Side-chain preferences of a nanobody against the proteic killer suppression protein

A glutamate on a helix of the bacterial proteic killer suppression protein marks the centre of the site studied here, where all three binding loops of the starting nanobody meet. An arginine lies about one helical turn away, and nonpolar side chains form a patch nearby.

Target sequence: MIKSFRDRRTAAIARGTPSRKLPRDIQRTALKKLRQLEAATNLDDLRIPPGNRLEALRGNREGQHSIRINSQWRICFRFHDGDAHDVEIVDYH

Starting nanobody: QLQLVESGGGLVQAGGSMRLSCAASRNIDDIIMGWHRQAPGKQRELVAKIYRDIAAYADSVKGRFTISRDNTKNTVYLQMNSLKVEDTAVYYCAARWLFGTPAYWGQGTQVTVSS

Computed backbone of the complex, before any changes:
């Protein structure tokens, strides 16, 4: 279950509100990925579909994971006790 | 507006099987669907949820219950095997599209497991 969002634009997308701060072409896909994250109870649930490219992050994002929206954009989050925290749509260009 | 109609509940002996159905009034492809239950004197609890290919279960039902869906019929199923007396409850179908909004609920179907 998603317990928190890192920023207002990610929360807006999750609530079905378009964000002018994000490309229009990613917002529907971002919402689908957020629904997958809400439904998951284990990290391994997010390996399907394989296009998610579930990844443990390093460096300044150590302790976080990501799933892909497209070649540029990802959803980053912390996952513990079956819940997702600090969920954020991030530009990885 | 979304309407949910549960069916398939009833009386069953312990160790038996039962399948619940939840028919939705519209396409469920982009909806998080779930089953909850409420036993007498207890709070409503999640049993199972599904979104596309991702399904999750309460620990108390893992290995005994299976949630599935048929998008062509806009229907979600709960296959319940190896039923126990403690599975006795009203089972509710639930749907949620968006975070921060109330789920849509069905009217519930009674499941009674006798020893």
């Amino acid at each position: 279950m998603i317990k928190s969002f890192r920023d207002r634009r990610t929360a807006a997308i999750a609530r079905g509100t378009p964000s002018r701060k994000l490309p229009r072409d990613i917002q529907r896909t971002a919402l689908k990925k957020l629904r997958q994250l809400e439904a998951a109870t284990n990290l391994d649930d997010l390996r399907i579909p394989p296009g998610n490219r579930l990844e443990a992050l390093r460096g300044n994002r150590e302790g976080q994971h990501s799933i892909r929206i497209n070649s540029q954009w990802r959803i980053c989050f912390r996952f513990h006790d079956g819940d997702a925290h600090d969920v954020e749509i991030v530009d990885y260009h | 507006q979304l309407q949910l109609v549960e069916s398939g509940g009833g009386l069953v002996q312990a160790g038996g099987s039962m399948r619940l159905s939840c028919a939705a009034s519209r396409n469920i492809d982009d909806i998080i669907m779930g089953w909850h239950r409420q036993a007498p004197g207890k709070q409503r609890e999640l049993v199972a949820k599904i979104y596309r290919d991702i399904a999750a279960y309460a620990d108390s039902v893992k290995g005994r219950f299976t949630i599935s869906r048929d998008n062509t019929k806009n229907t979600v199923y709960l296959q319940m095997n190896s039923l126990k007396v403690e599975d006795t409850a009203v089972y509710y179908c639930a749907a949620r599209w968006l975070f921060g909004t109330p789920a849509y609920w069905g009217q519930g179907t009674q499941v009674t497991v006798s020893s």

Numbering is sequential along each chain and follows no antibody scheme. The glutamate, target E38, forms a salt bridge with binder R96, and binder I32 rests against both it and the arginine, R35. However plausible they seem, all structures and binding effects described here are computed, not measured. Each candidate makes its swaps in the incumbent, the best nanobody so far, and they are carried forward only if it takes over.

The first candidate, L98I, alters a CDR3 leucine that lies against target R15. It ranks lower than the start. The model cannot place it reliably, but since the two residues are isomers, shape is the likely cause: isoleucine branches closer to the backbone.

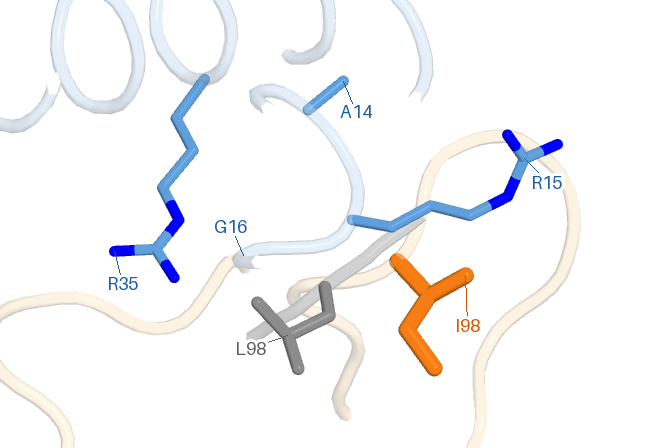
L98I beside target A14, R15, G16 and R35, with the old side chain gray, the new one orange and target residues blue. Here and below, any dashes link polar atoms that lie close in one sampled model; some don't hold up in repeat predictions, and the text doesn't count them.

Y51L replaces a CDR2 tyrosine that leans on target R35 and Q36. Predicted affinity is far lower, and no dependable complex emerges. Leucine presumably cannot cover the helix as a broad ring with a polar tip does.

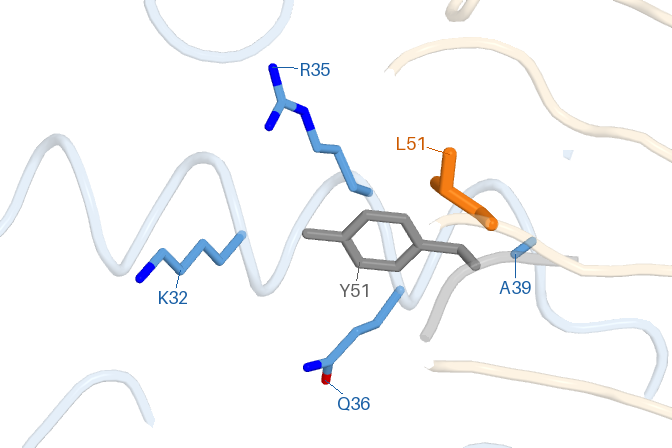
Y51L with target K32, R35, Q36 and A39.

Y51L+A56N pairs that swap with one at a CDR2 alanine touching target T41. This candidate is much less likely to bind, by the model. Its position is uncertain, and although asparagine evidently fails to make up for the missing tyrosine, its own effect cannot be separated here.

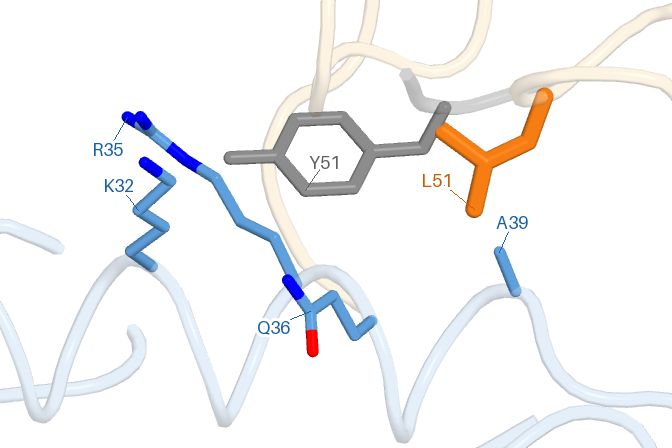
The Y51L swap of the pair, near target K32, R35, Q36 and A39.

K49R changes a CDR2 lysine that hydrogen-bonds to the backbone of target E38 and touches A39. The swap is expected to enhance affinity, and the candidate becomes the incumbent. The arginine still touches A39 and now bonds to that residue's backbone. Elsewhere, binder Y51 reaches target K32 and binder A56 reaches target A40, while binder D30 loses its backbone hydrogen bond to target R35. Helix ends expose carbonyl oxygens, which arginine's longer reach and fan of hydrogen-bond donors probably serve better.

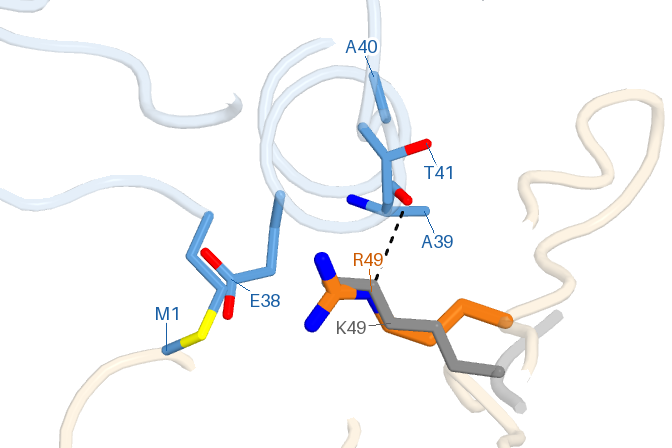
K49R among target M1, E38, A39, A40 and T41.

D30T acts on CDR1, where the incumbent's aspartate forms a salt bridge with target R35. The candidate ranks far lower and has no trustworthy docked structure. Either the lost charge or threonine's branching could be responsible, and this comparison alone cannot tell which.

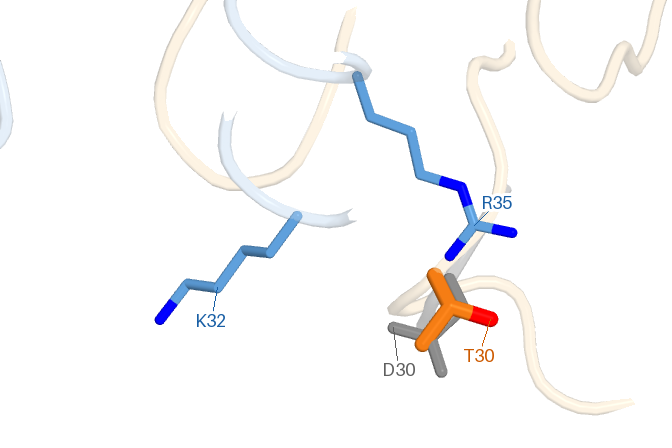
D30T next to target K32 and R35.

I54L+W97Q changes a CDR2 isoleucine in contact with target Q36 and a CDR3 tryptophan whose backbone bonds to target R35. The result is expected to be a much weaker binder. Its contacts cannot be read with confidence; altered packing at 54 or weaker support for CDR3 are both possible, and neither swap can be singled out.

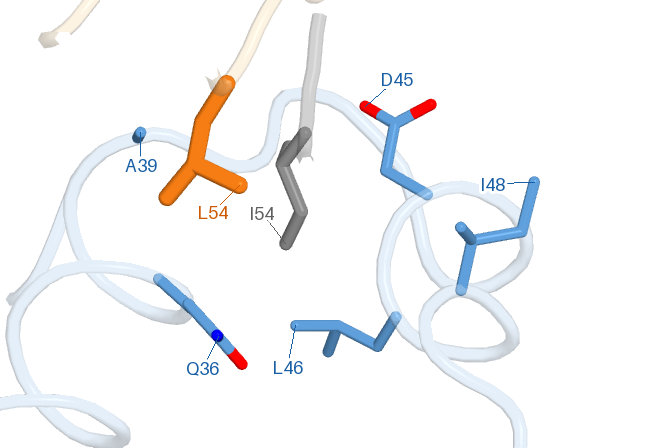
I54L with target Q36, A39, D45, L46 and I48.

A56N now comes alone, at an alanine lying against target A40 and T41. Predicted affinity is much lower, with no settled binding mode. The nanobody seems to approach this target loop too closely to accommodate a larger, polar side chain.

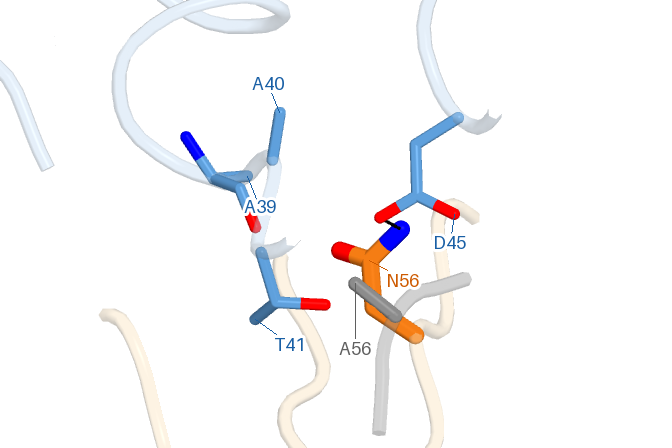
A56N beside target A39, A40, T41 and D45.

D30G removes the side chain that pairs with target R35. The ranking is essentially unchanged, so the incumbent keeps its aspartate. Glycine bonds to R35 through its backbone, and binder Y51 loses touch with target K32. The salt bridge thus appears dispensable, which suggests that threonine's difficulty lies in its shape or backbone preferences.

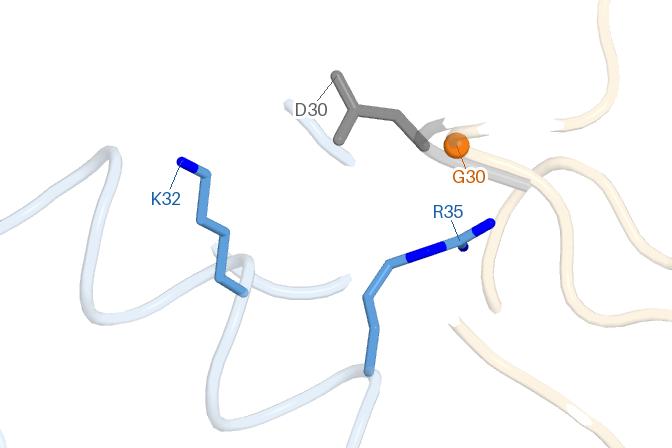
D30G next to target K32 and R35.

G100A adds a methyl group to a CDR3 glycine that only grazes target R15. By the model, this candidate is far less likely to bind, and its placement is unresolved. So slight a contact does not explain the result, though the loop may need a conformation that glycine adopts more easily.

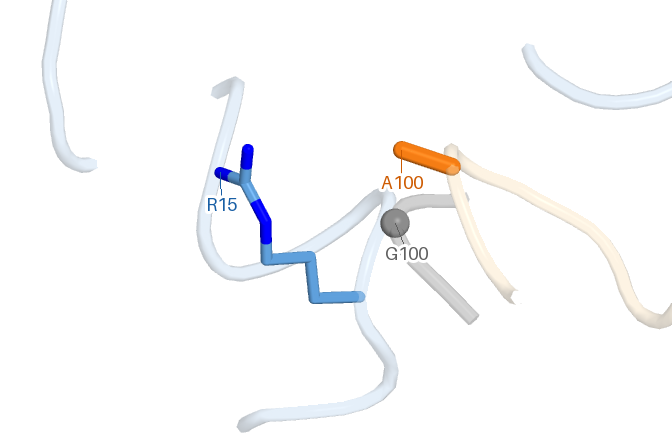
G100A near target R15, with the variant laid onto the incumbent's pose.

Y51F removes the hydroxyl from the tyrosine now lying across target K32, R35 and Q36. It is expected to reduce affinity sharply, and it yields no convincing complex. Taken with Y51L, this implies that neither nonpolar bulk nor an aromatic ring suffices. The hydroxyl appears important, although the modelled contacts show no hydrogen bond to explain why.

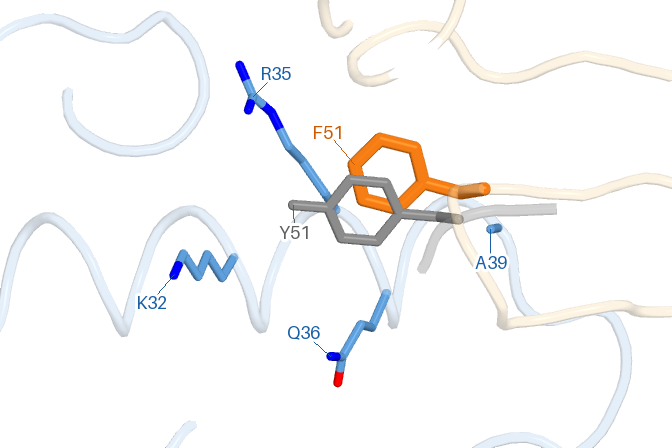
Y51F with target K32, R35, Q36 and A39.

F99M replaces a CDR3 phenylalanine that contacts target I2, F5, A14 and R15 and shares a backbone-to-backbone hydrogen bond with A14. The candidate ranks higher and takes over, carrying R49 with it. Methionine keeps that bond and settles against target A14, L34 and E38, while binder D30 regains its backbone bond to target R35. A flexible chain may fit this patch more comfortably than the bulky phenyl ring.

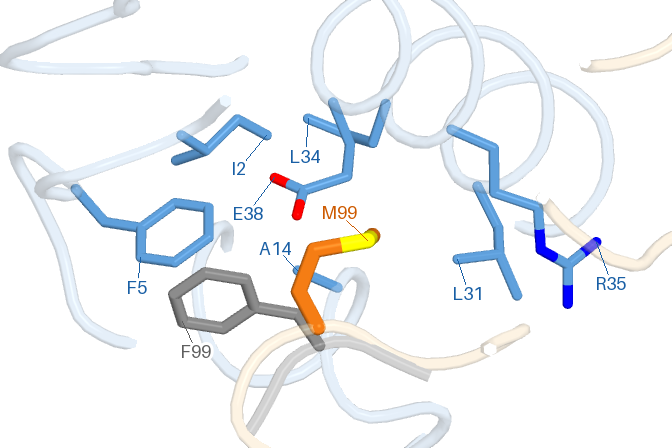
F99M among target I2, F5, A14, L31, L34, R35 and E38.

R49A truncates the arginine that touches target A39 and bonds to its backbone. Predicted affinity falls steeply, and the model finds no reliable arrangement. Alanine's side chain can neither reach the end of the helix nor donate a hydrogen bond, which probably accounts for the loss.

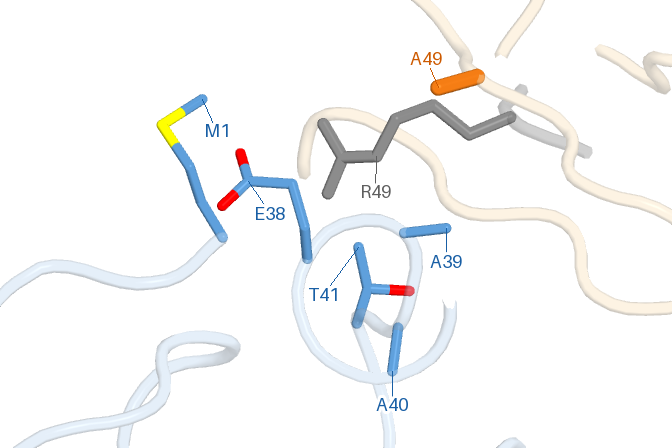
R49A with target M1, E38, A39, A40 and T41.

Y57Q+M99H alters a CDR2 tyrosine whose backbone bonds to target T41, along with the methionine lying on target A14, L34 and E38. This candidate is expected to be a stronger binder and becomes the incumbent. Q57 keeps the bond to T41. H99 retains the backbone bond to A14, contacts I2, F5 and A14, and adds a hydrogen bond to E38, while binder L98 gains contact with target G16 and L31. A compact, polar ring plausibly suits a nonpolar patch bordered by glutamate, but the gain belongs to the pair, since neither swap is tested alone.

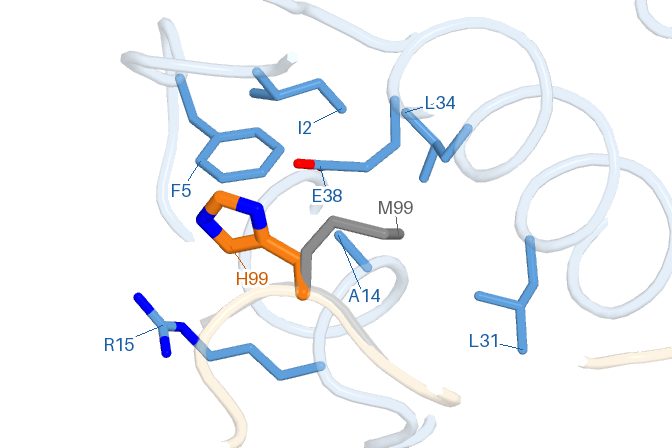
M99H among target I2, F5, A14, R15, L31, L34 and E38.

R49K restores lysine where arginine now touches target A39 and bonds to the backbones of E38, A39 and A40. It ranks far below the incumbent. Lysine still touches A39 but bonds only to E38. Binder I54 gains contact with target A39, yet binder Y51, A56 and Q57 lose their respective links to target K32, A40 and T41. Arginine therefore seems to help seat the whole of CDR2.

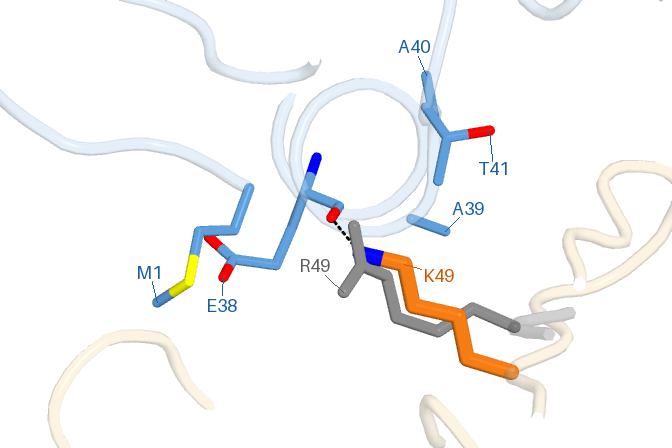
R49K with target M1, E38, A39, A40 and T41.

Y51L+H99F exchanges the tyrosine on target K32, R35 and Q36 and the histidine that joins the nonpolar patch to target E38. The pair is expected to reduce affinity greatly, and its contacts remain undetermined. Y51L is costly on its own in the starting design and may be enough here, though phenylalanine also cannot make histidine's bond to E38.

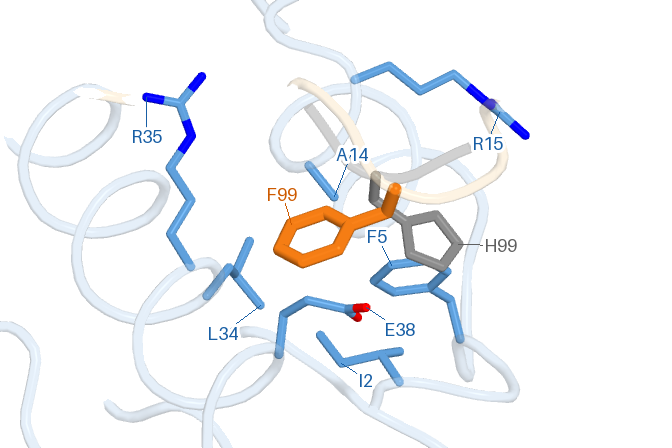
H99F among target I2, F5, A14, R15, L34, R35 and E38.

A56E puts glutamate in place of the alanine against target A40 and T41. The model makes this candidate much less likely to bind and gives it no secure position. As with asparagine, crowding is the likely cause, perhaps worsened by repulsion from nearby target D45.

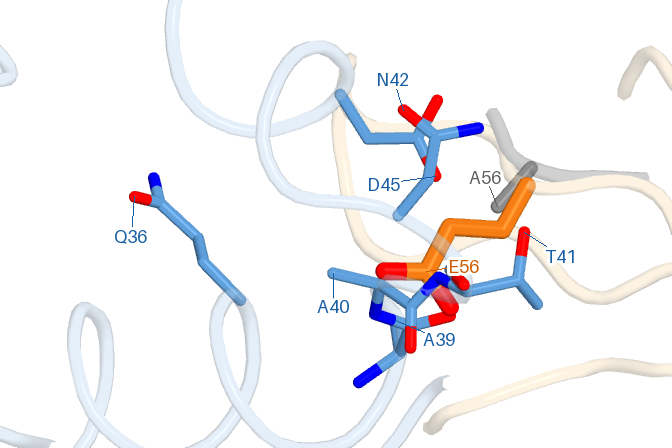
A56E laid onto the incumbent's pose, with target Q36, A39, A40, T41, N42 and D45.

The best design overall is K49R+Y57Q+F99H relative to the start. It ranks far higher than the starting nanobody, and its interface is predicted with confidence.

Final nanobody: QLQLVESGGGLVQAGGSMRLSCAASRNIDDIIMGWHRQAPGKQRELVARIYRDIAAQADSVKGRFTISRDNTKNTVYLQMNSLKVEDTAVYYCAARWLHGTPAYWGQGTQVTVSS

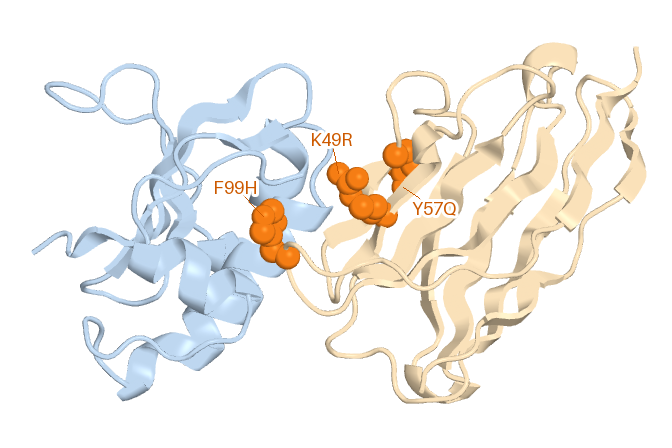
The final complex, with the target pale blue, the binder pale orange and side chains that differ from the start as orange spheres.

For this target, the predictions favor a binder that holds the helix around E38 together with the patch beside it. In CDR2, that means arginine at 49 to bond with the backbone of target E38 to A40, tyrosine at 51 across target K32, R35 and Q36, and a small alanine at 56. In CDR3, they favor leucine at 98, glycine at 100, and a residue at 99 that fits the patch while bonding to the backbone of target A14. Methionine ranks above phenylalanine there, and histidine accompanied by Q57 ranks higher still. The salt bridge from binder R96 to target E38 appears in both the starting and final designs, though its contribution is untested.

The same predictions argue against shortening binder position 49, putting leucine or phenylalanine at 51, enlarging 56 or 100, and combining I54L with W97Q. Position 30 accepts aspartate or glycine, but branching next to the backbone, as in T30 or I98, is expected to reduce affinity.